The binder covers a surface of the Lipocalin-like domain-containing protein from Chloroflexota made of three parts: an exposed β-strand, a neighboring loop rich in proline and other nonpolar residues, and the extended N-terminal segment. All structures and outcomes here are computed, so read every effect on binding as a prediction.

Target sequence: MKRFYMVLVLTAALLVSACGQKESPIIYPTPELTNDWTVSMTQTGGIMGLQRTIEVNADGSYTVTDSRSGDVVTGTLAADEIGELKGLVTSIKFVAPELQTNCADCFLYDINIQSSGRKLIIQADDVTLPDSGVEALVSFLRGKIEAAMQ

Starting design, a 92-residue minibinder: SEVVIEIDYEGENKVRVDIDIDGKLTIEADIEYNEDTGSYGFEIVIREGNVTRELIIEEEFEKPYDLNDPVDTLELLRQLLINQGLLDPDAN

Backbone model:
């Protein structure tokens, strides 16, 4: 095996705009949900140390798992709820914030969106959620988790 | 700003590319040329802040790229990211 290490000419191209160190070359396009997708969220933490996951499939079927109790609840989204979920995903708009939090009692939210060989993973907590671009999506999914766990 | 690029050759038709920009943005790509189909397979992970993107895709290109040439390899990766809407063609 032959390995090359390069510190490259690309630094020259970035120097004019890189003084601020804030401009990312990576674009965050609107996620596309094709015929075979999944959307999941894991909610962890809080005072009680919860761990709850919802996984929603393209046909609207979903599973809520509470890993502390071992409970598993299944359901099916109505057609208008599938449309709402897809709209919440395609409307994601965010600046890639630095994830630093010092909130010991916060929930953490780990969102996983898979479609067509693409996976988008977004992490937020209760402090960063308003600026994360996924607040509405988290609210929708958390509502389903809470309803399932009643 | 510091850009660190590591290219590991894993055979004639397979390469691993690791890009690190200031420790804040990383791109990890496994690229393999399929001689039977004439296409390139990509497994790419991009990490920036709280966002991770993973992409597994196979794509054909009009221009031939030599994966034993690091310039071709990087241009191939750049072109794929542009085609997937993940890289602004005016940025770099």
């Amino acid at each position: 095996m032959k390995r090359f290490y390069m510190v490259l000419v690309l630094t020259a191209a970035l120097l004019v705009s890189a003084c601020g160190q804030k401009e990312s070359p990576i674009i965050y396009p609107t996620p596309e949900l094709t015929n075979d997708w999944t959307v999941s969220m894991t909610q962890t933490g809080g005072i009680m140390g919860l761990q709850r996951t919802i996984e929603v499939n393209a046909d609207g079927s979903y599973t809520v798992t509470d890993s502390r109790s071992g409970d598993v609840v299944t359901g099916t989204l109505a057609a208008d709820e599938i449309g709402e979920l897809k709209g919440l995903v395609t409307s994601i708009k965010f600046v890639a914030p630095e994830l630093q939090t010092n909130c010991a009692d916060c929930f953490l939210y780990d969102i996983n969106i898979q479609s067509s060989g693409r996976k988008l993973i977004i992490q937020a907590d209760d402090v960063t959620l308003p600026d994360s671009g996924v607040e509405a999506l988290v609210s929708f999914l958390r509502g389903k988790i809470e309803a399932a766990m009643q | 700003s510091e850009v660190v690029i590591e290219i590991d050759y894993e055979g004639e038709n397979k390469v691993r590319v690791d890009i690190d920009i200031d420790g804040k943005l990383t791109i990890e790509a496994d690229i393999e040329y399929n001689e039977d189909t004439g296409s390139y397979g990509f497994e790419i992970v991009i990490r920036e802040g709280n966002v991770t993107r993973e992409l597994i895709i196979e794509e054909e290109f009009e221009k031939p790229y030599d994966l034993n040439d690091p310039v071709d390899t990087l241009e191939l990766l750049r072109q794929l990211l542009i085609n997937q809407g993940l890289l602004d063609p005016d940025a770099n």

At the start, the binder's fifth strand and the loop before it pair with the target backbone from Gly117 to Gln123. Binder Leu25, Ile46, Glu48, Val51, Arg53 and the C-terminal loop gather around the target loop from Ser24 to Pro29. The binder's first strand runs along the target's N-terminal segment.

The first candidate, Glu6Val in the binder's first strand, leaves predicted binding about the same. Glutamate and valine both rest against target Tyr5, which suggests that this contact does not need a charged side chain. The starting design remains the running best.

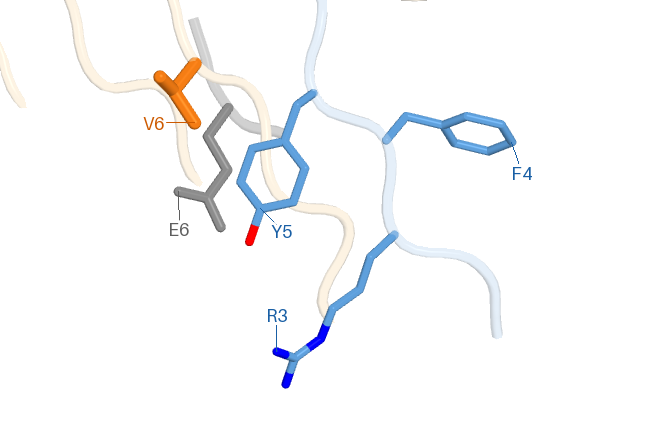
Glu6Val beside target Arg3, Phe4 and Tyr5, with the old side chain in gray, the new one in orange and target residues in blue. Throughout, dashed lines are the polar contacts of just the one model drawn; a bond that most other predictions lack is treated as absent in the text.

Glu48Asp in the fourth strand, paired with Gln84Gly in the helix, gives a large predicted loss. Binder Glu48 hydrogen-bonds to target Ser24 and Tyr28, and Gln84 to target Arg118. With both replaced, the binder cannot be placed reliably on the target. Aspartate has a shorter reach, while glycine removes a side chain and can loosen a helix, so either could be responsible. Neither is kept.

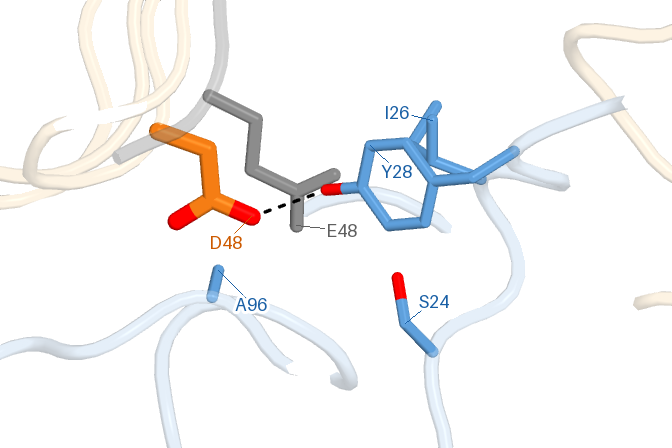
Glu48Asp with target Ser24, Ile26 and Tyr28.

With Val51Ile in the fifth strand, the binder is predicted to bind better. Valine lies against target Tyr28 and Phe94; isoleucine keeps both contacts and also reaches Pro97. The extra carbon probably fills this nonpolar patch more fully while preserving the β-branched shape that suits a strand. This candidate becomes the running best.

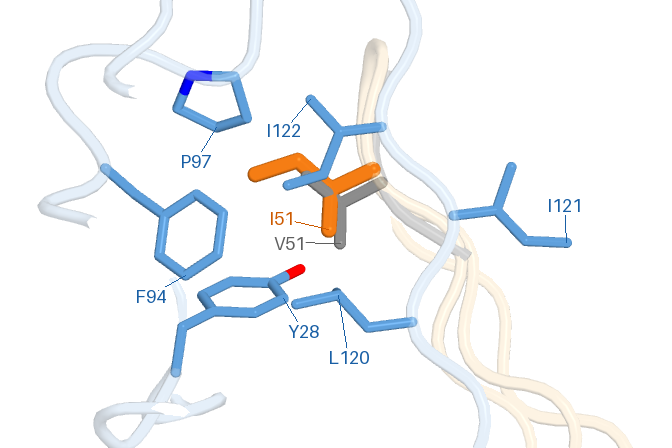
Val51Ile among target Tyr28, Phe94 and Pro97.

Asn50Asp, in the loop before the fifth strand, is predicted to weaken binding greatly. Asparagine sits against target Gln123 and hydrogen-bonds to its backbone, whereas the aspartate variant has no dependable bound arrangement. The two side chains are nearly the same shape, so the likely cause is the exchange of a hydrogen-bond donor for a negative charge beside the target backbone. Asn50 stays.

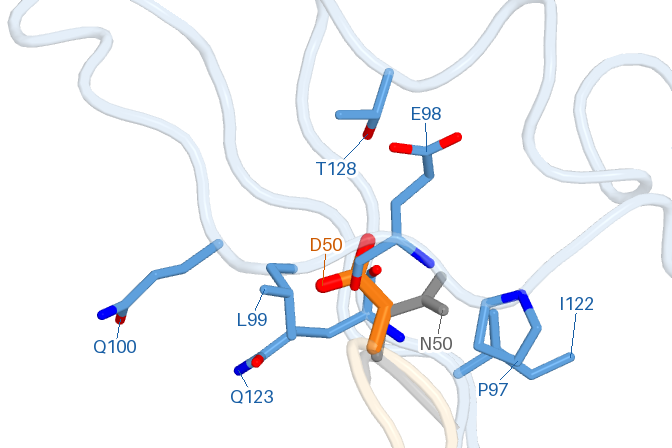
Asn50Asp near target Pro97, Leu99 and Gln123.

Combining Tyr9Phe in the first strand with Leu55Ala in the fifth brings a predicted loss. Binder Tyr9 pairs with the backbone of target Lys2 and touches Lys2 and Phe4, but phenylalanine holds no consistent contact. Leu55 only grazes target Gly117 and Arg118, and alanine grazes Gly117 alone. Binder Glu48 gains packing against target Tyr28, evidently too little to compensate. The two effects cannot be separated, and both substitutions are dropped.

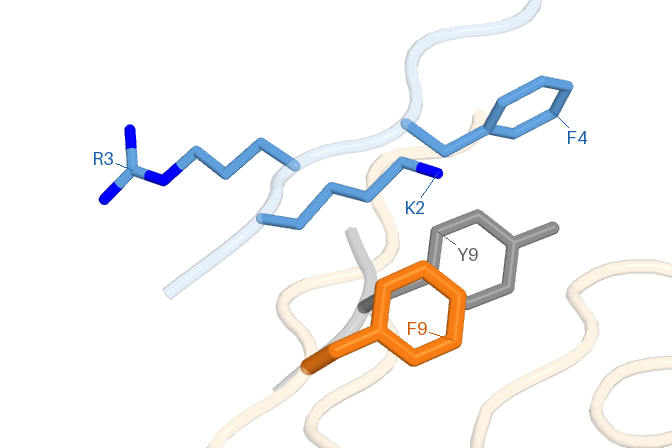
Tyr9Phe alongside target Lys2, Arg3 and Phe4.

A candidate carrying Leu25Asn in the third strand is predicted to bind worse. Leucine covers target Pro25 and Ile26, while asparagine merely brushes Tyr28. Nearby, binder Ile46 leaves target Ile26, and binder Glu48 loses its hydrogen bond to Ser24 while gaining packing against Tyr28. A polar amide seems a poor partner for this nonpolar stretch of loop, and leucine is retained.

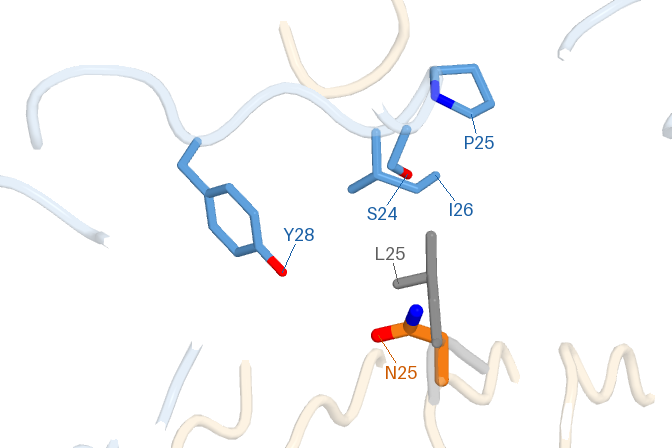
Leu25Asn facing target Pro25, Ile26 and Tyr28.

Ile51Ala and Glu54Asp, both in the fifth strand, are together predicted to weaken binding. Alanine gives up the contacts with target Tyr28, Phe94 and Pro97. Aspartate keeps the backbone hydrogen bond to target Lys119 but loses glutamate's salt bridge and packing there. Binder Thr52 also stops packing against target Ile121, and binder Ile56 loses its bond to Gly117. Shortening either side chain could plausibly loosen the strand; the running best is unchanged.

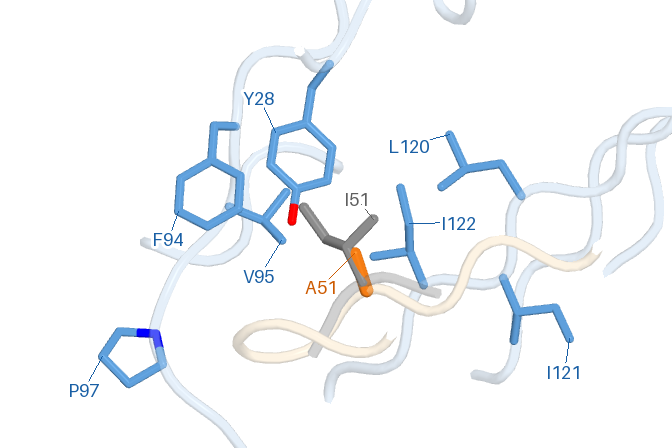
Ile51Ala with target Tyr28, Phe94, Pro97 and Leu120.

Leu25Phe in the third strand with Leu55Ser in the fifth produces a predicted loss. Phenylalanine touches target Ile26 but no longer Pro25, and serine, like the leucine it replaces, only skims Gly117 and Arg118. The binder shifts: Ile46 parts from target Ile26, Ile51 from Tyr28, and Glu48 trades its Ser24 hydrogen bond for packing against Tyr28. The ring may be too bulky here, though serine could also contribute. The pair is set aside.

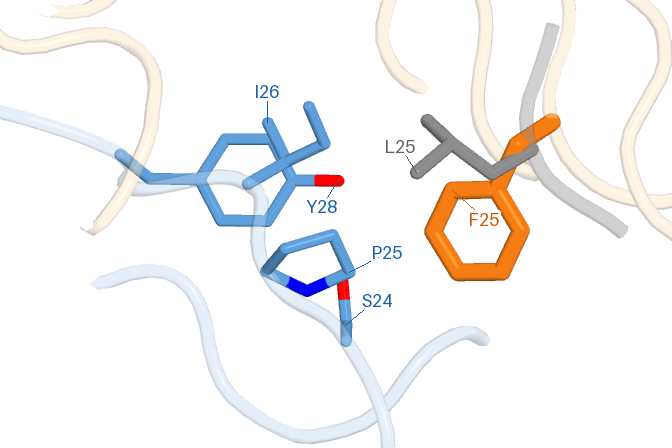
Leu25Phe next to target Ser24, Pro25, Ile26 and Tyr28.

Ile56Thr in the fifth strand with Asp88Trp in the C-terminal loop produces a predicted gain. Threonine preserves the backbone hydrogen bond to target Gly117. Aspartate hardly reaches target Pro25 and Ile27, whereas tryptophan lies against both. The binder's first strand also gains backbone bonds to target Phe4, Met6 and Leu8. Burial of nonpolar surface by the indole ring is a plausible explanation, although neither substitution is tested alone. Both join Val51Ile in the running best.

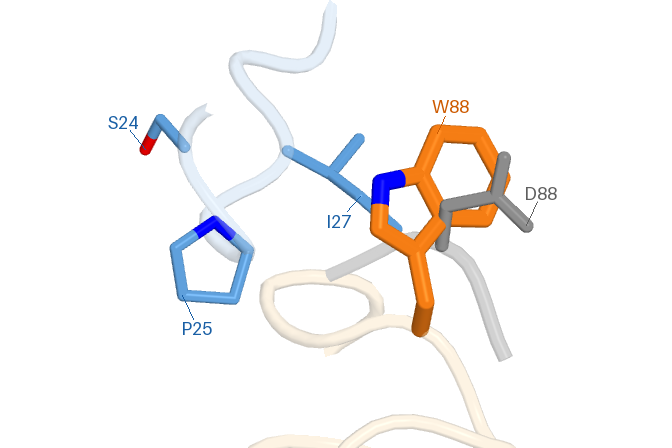
Asp88Trp beside target Ser24, Pro25 and Ile27.

Leu86Gln, in the same binder loop, is predicted to weaken binding. Glutamine retains both the backbone hydrogen bond to target Ile27 and the packing against Pro29, so the local contacts do not explain the result. Elsewhere, binder Val3 loses its backbone bond to target Leu8. Leucine may simply be the better nonpolar partner for a proline ring, and it is kept.

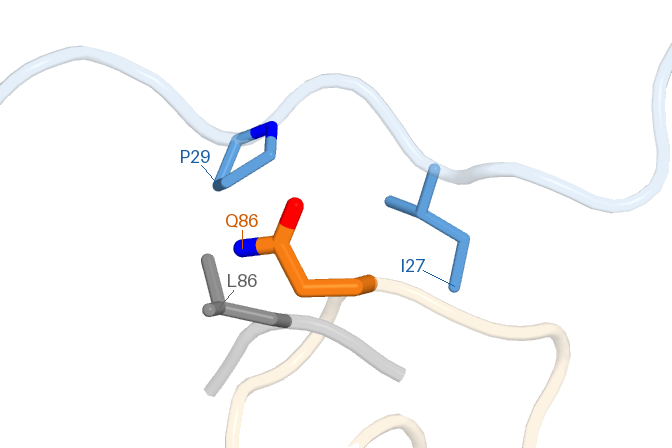
Leu86Gln with target Ile27 and Pro29.

Glu2Leu, at the binder's N-terminus, makes little difference to predicted binding. Glutamate has only a glancing contact with target Val7, and leucine has no lasting one. The binder shifts, losing the salt bridge from Glu54 to target Lys119 and the contact from Leu55 to target Arg118, with no evident net cost. The substitution is not carried forward.

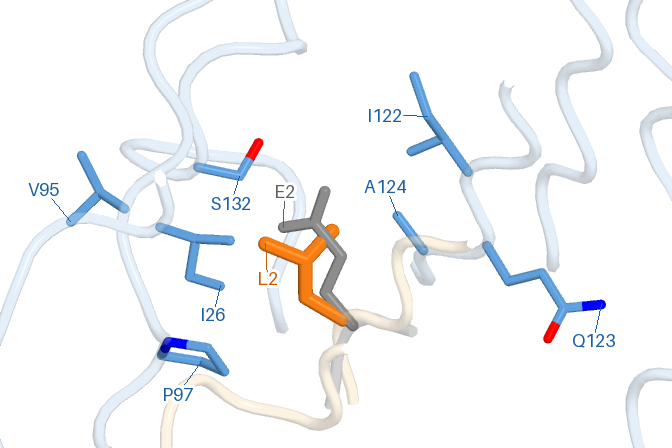
Glu2Leu, with the old binder laid onto the new pose and target Ile26, Val95, Pro97 and Gln123 among the residues drawn.

Arg53Tyr in the fifth strand is predicted to strengthen binding greatly. Arginine lies against target Tyr28 and Leu120; tyrosine keeps both and adds Pro29, while binder Ile46 gains contact with Tyr28. An aromatic ring probably fits the nonpolar space between the target's loop and strand better than a flexible, charged chain. It also removes a positive charge that sits near target Arg118 in some earlier structures. This candidate is the new running best.

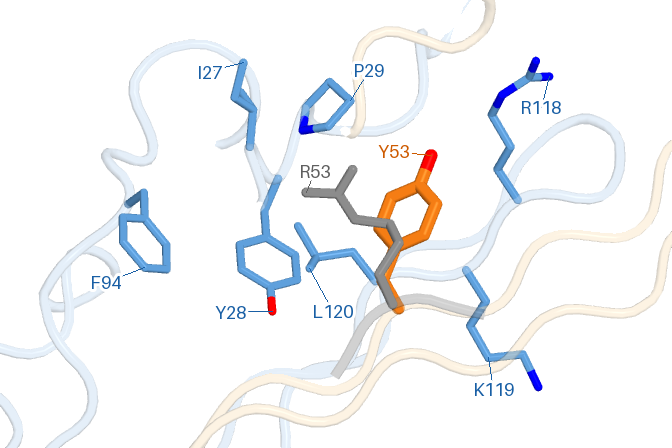
Arg53Tyr among target Tyr28, Pro29, Arg118 and Leu120.

Predicted binding holds about level with Pro70Ser in the helix. Proline touches target Phe4, and serine finds no regular partner. Binder Glu6 loses its packing against target Arg3, while binder Val3, Ile21 and Arg78 pick up target Leu15, Leu14 and Leu10, respectively. The target's N-terminal segment appears able to exchange one set of contacts for another. Pro70 is retained.

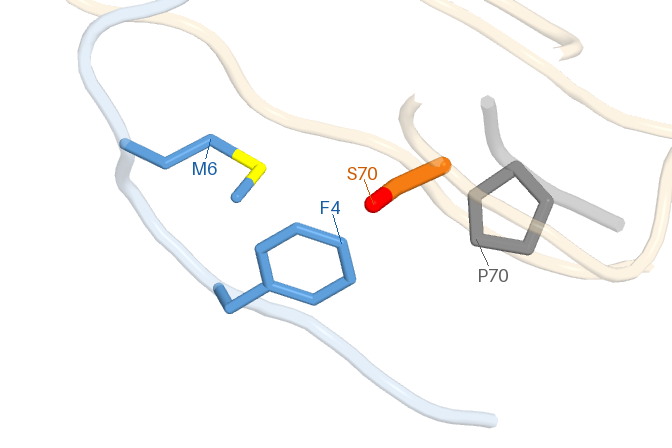
Pro70Ser near target Phe4 and Met6.

Arg78Glu, also in the helix, is predicted to be roughly neutral. Arginine makes no persistent target contact, and glutamate just brushes Leu10. The binder moves, taking Tyr9 off target Lys2 and Pro70 off target Phe4. Charge seems to matter little at this peripheral position, and the running best stands.

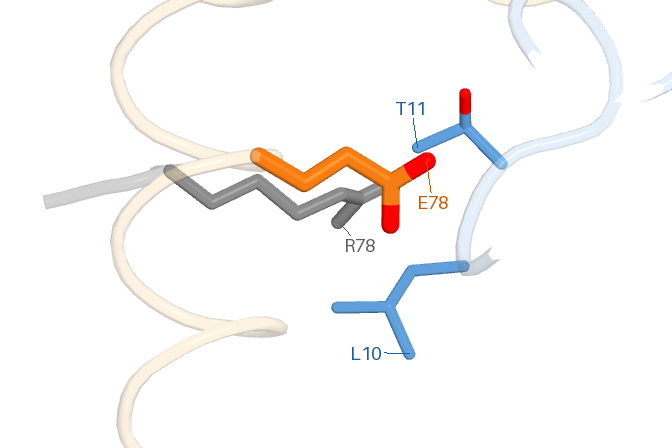
Arg78Glu with target Leu10 and Thr11.

Tyr53Lys in the fifth strand causes a large predicted loss. The ring's contacts with target Tyr28, Pro29 and Leu120 disappear, and lysine places a positive charge close to target Arg118. Packing is also lost between binder Ile46 and Tyr28, binder Asn50 and Gln123, and binder Glu6 and Arg3. Taken with the arginine result, this suggests that the site prefers a neutral ring to a cation. Tyr53 stays.

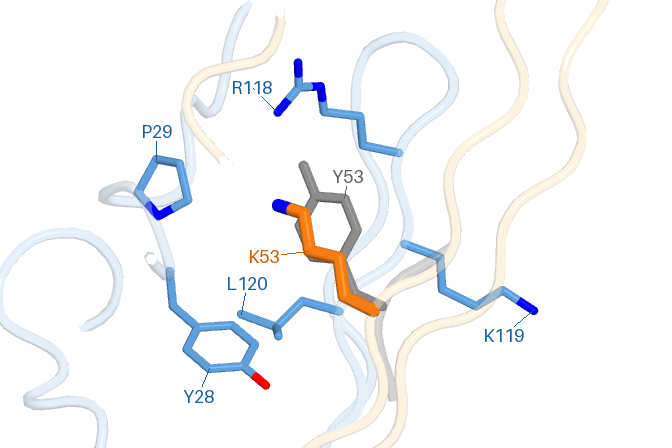
Tyr53Lys beside target Tyr28, Pro29, Arg118 and Leu120.

With Ile7Thr in the first strand, the binder is predicted to bind about as well as before. Isoleucine rests against target Phe4, threonine has no stable contact, and binder Tyr9 no longer packs against target Lys2. These contacts apparently contribute little, and the substitution is not adopted.

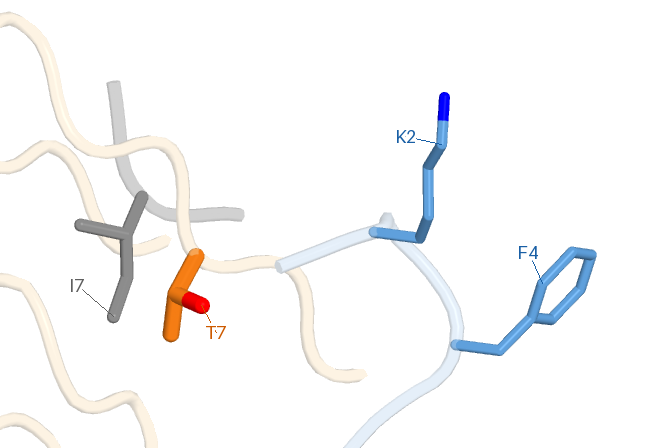
Ile7Thr alongside target Lys2 and Phe4.

Ile57Val in the fifth strand brings no appreciable predicted change. Isoleucine only grazes target Arg118, and the smaller valine makes no consistent contact, so there is probably little to lose at this position. The running best keeps Ile57.

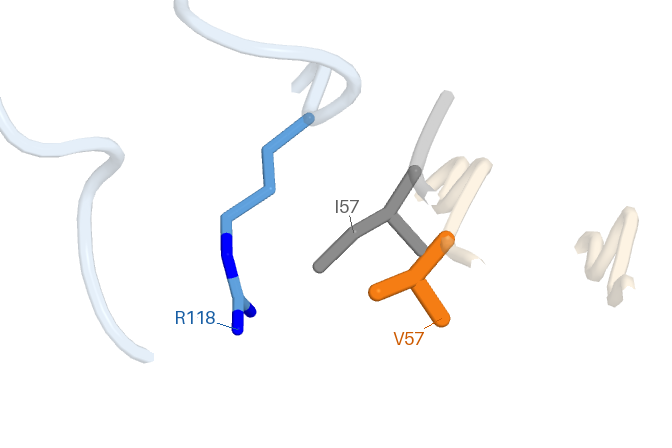
Ile57Val near target Arg118.

The best design overall carries Val51Ile, Arg53Tyr, Ile56Thr and Asp88Trp. It is predicted to bind far better than the starting design, and its interface is modeled with confidence.

Final sequence: SEVVIEIDYEGENKVRVDIDIDGKLTIEADIEYNEDTGSYGFEIVIREGNITYELTIEEEFEKPYDLNDPVDTLELLRQLLINQGLLWPDAN

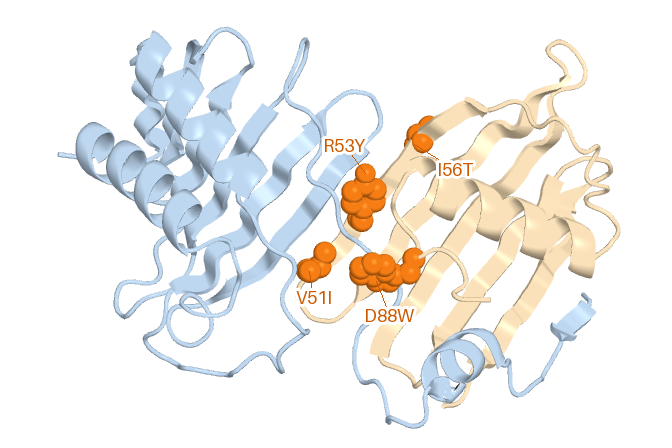
The whole final complex, with the target in pale blue, the binder in pale orange and the side chains that differ from the start as orange spheres.

The predictions favor a binder that pairs a strand with target Gly117 to Gln123 and surrounds the target's Pro25 to Pro29 loop with nonpolar side chains. The clearest preference is at binder position 53, for a neutral aromatic ring against target Tyr28, Pro29 and Leu120. Isoleucine suits position 51, against target Tyr28 and Phe94, and leucine suits positions 25 and 86. Tryptophan at 88, over target Ile27, is favored in combination with threonine at 56.

Around this core, the favored design keeps a neutral amide at binder position 50 for the backbone of target Gln123. It also retains binder Glu48 for target Ser24 and Tyr28, Glu54 for Lys119 and Gln84 for Arg118, although these three are tested only in paired substitutions. Single substitutions at binder positions 2, 6, 7, 57, 70 and 78 make little predicted difference. The changes to avoid are a positive charge at 53, a negative charge at 50 and polar amides at 25 or 86, along with, less certainly, a bulky ring at 25 or shorter side chains at 48, 51, 54, 55 and 84.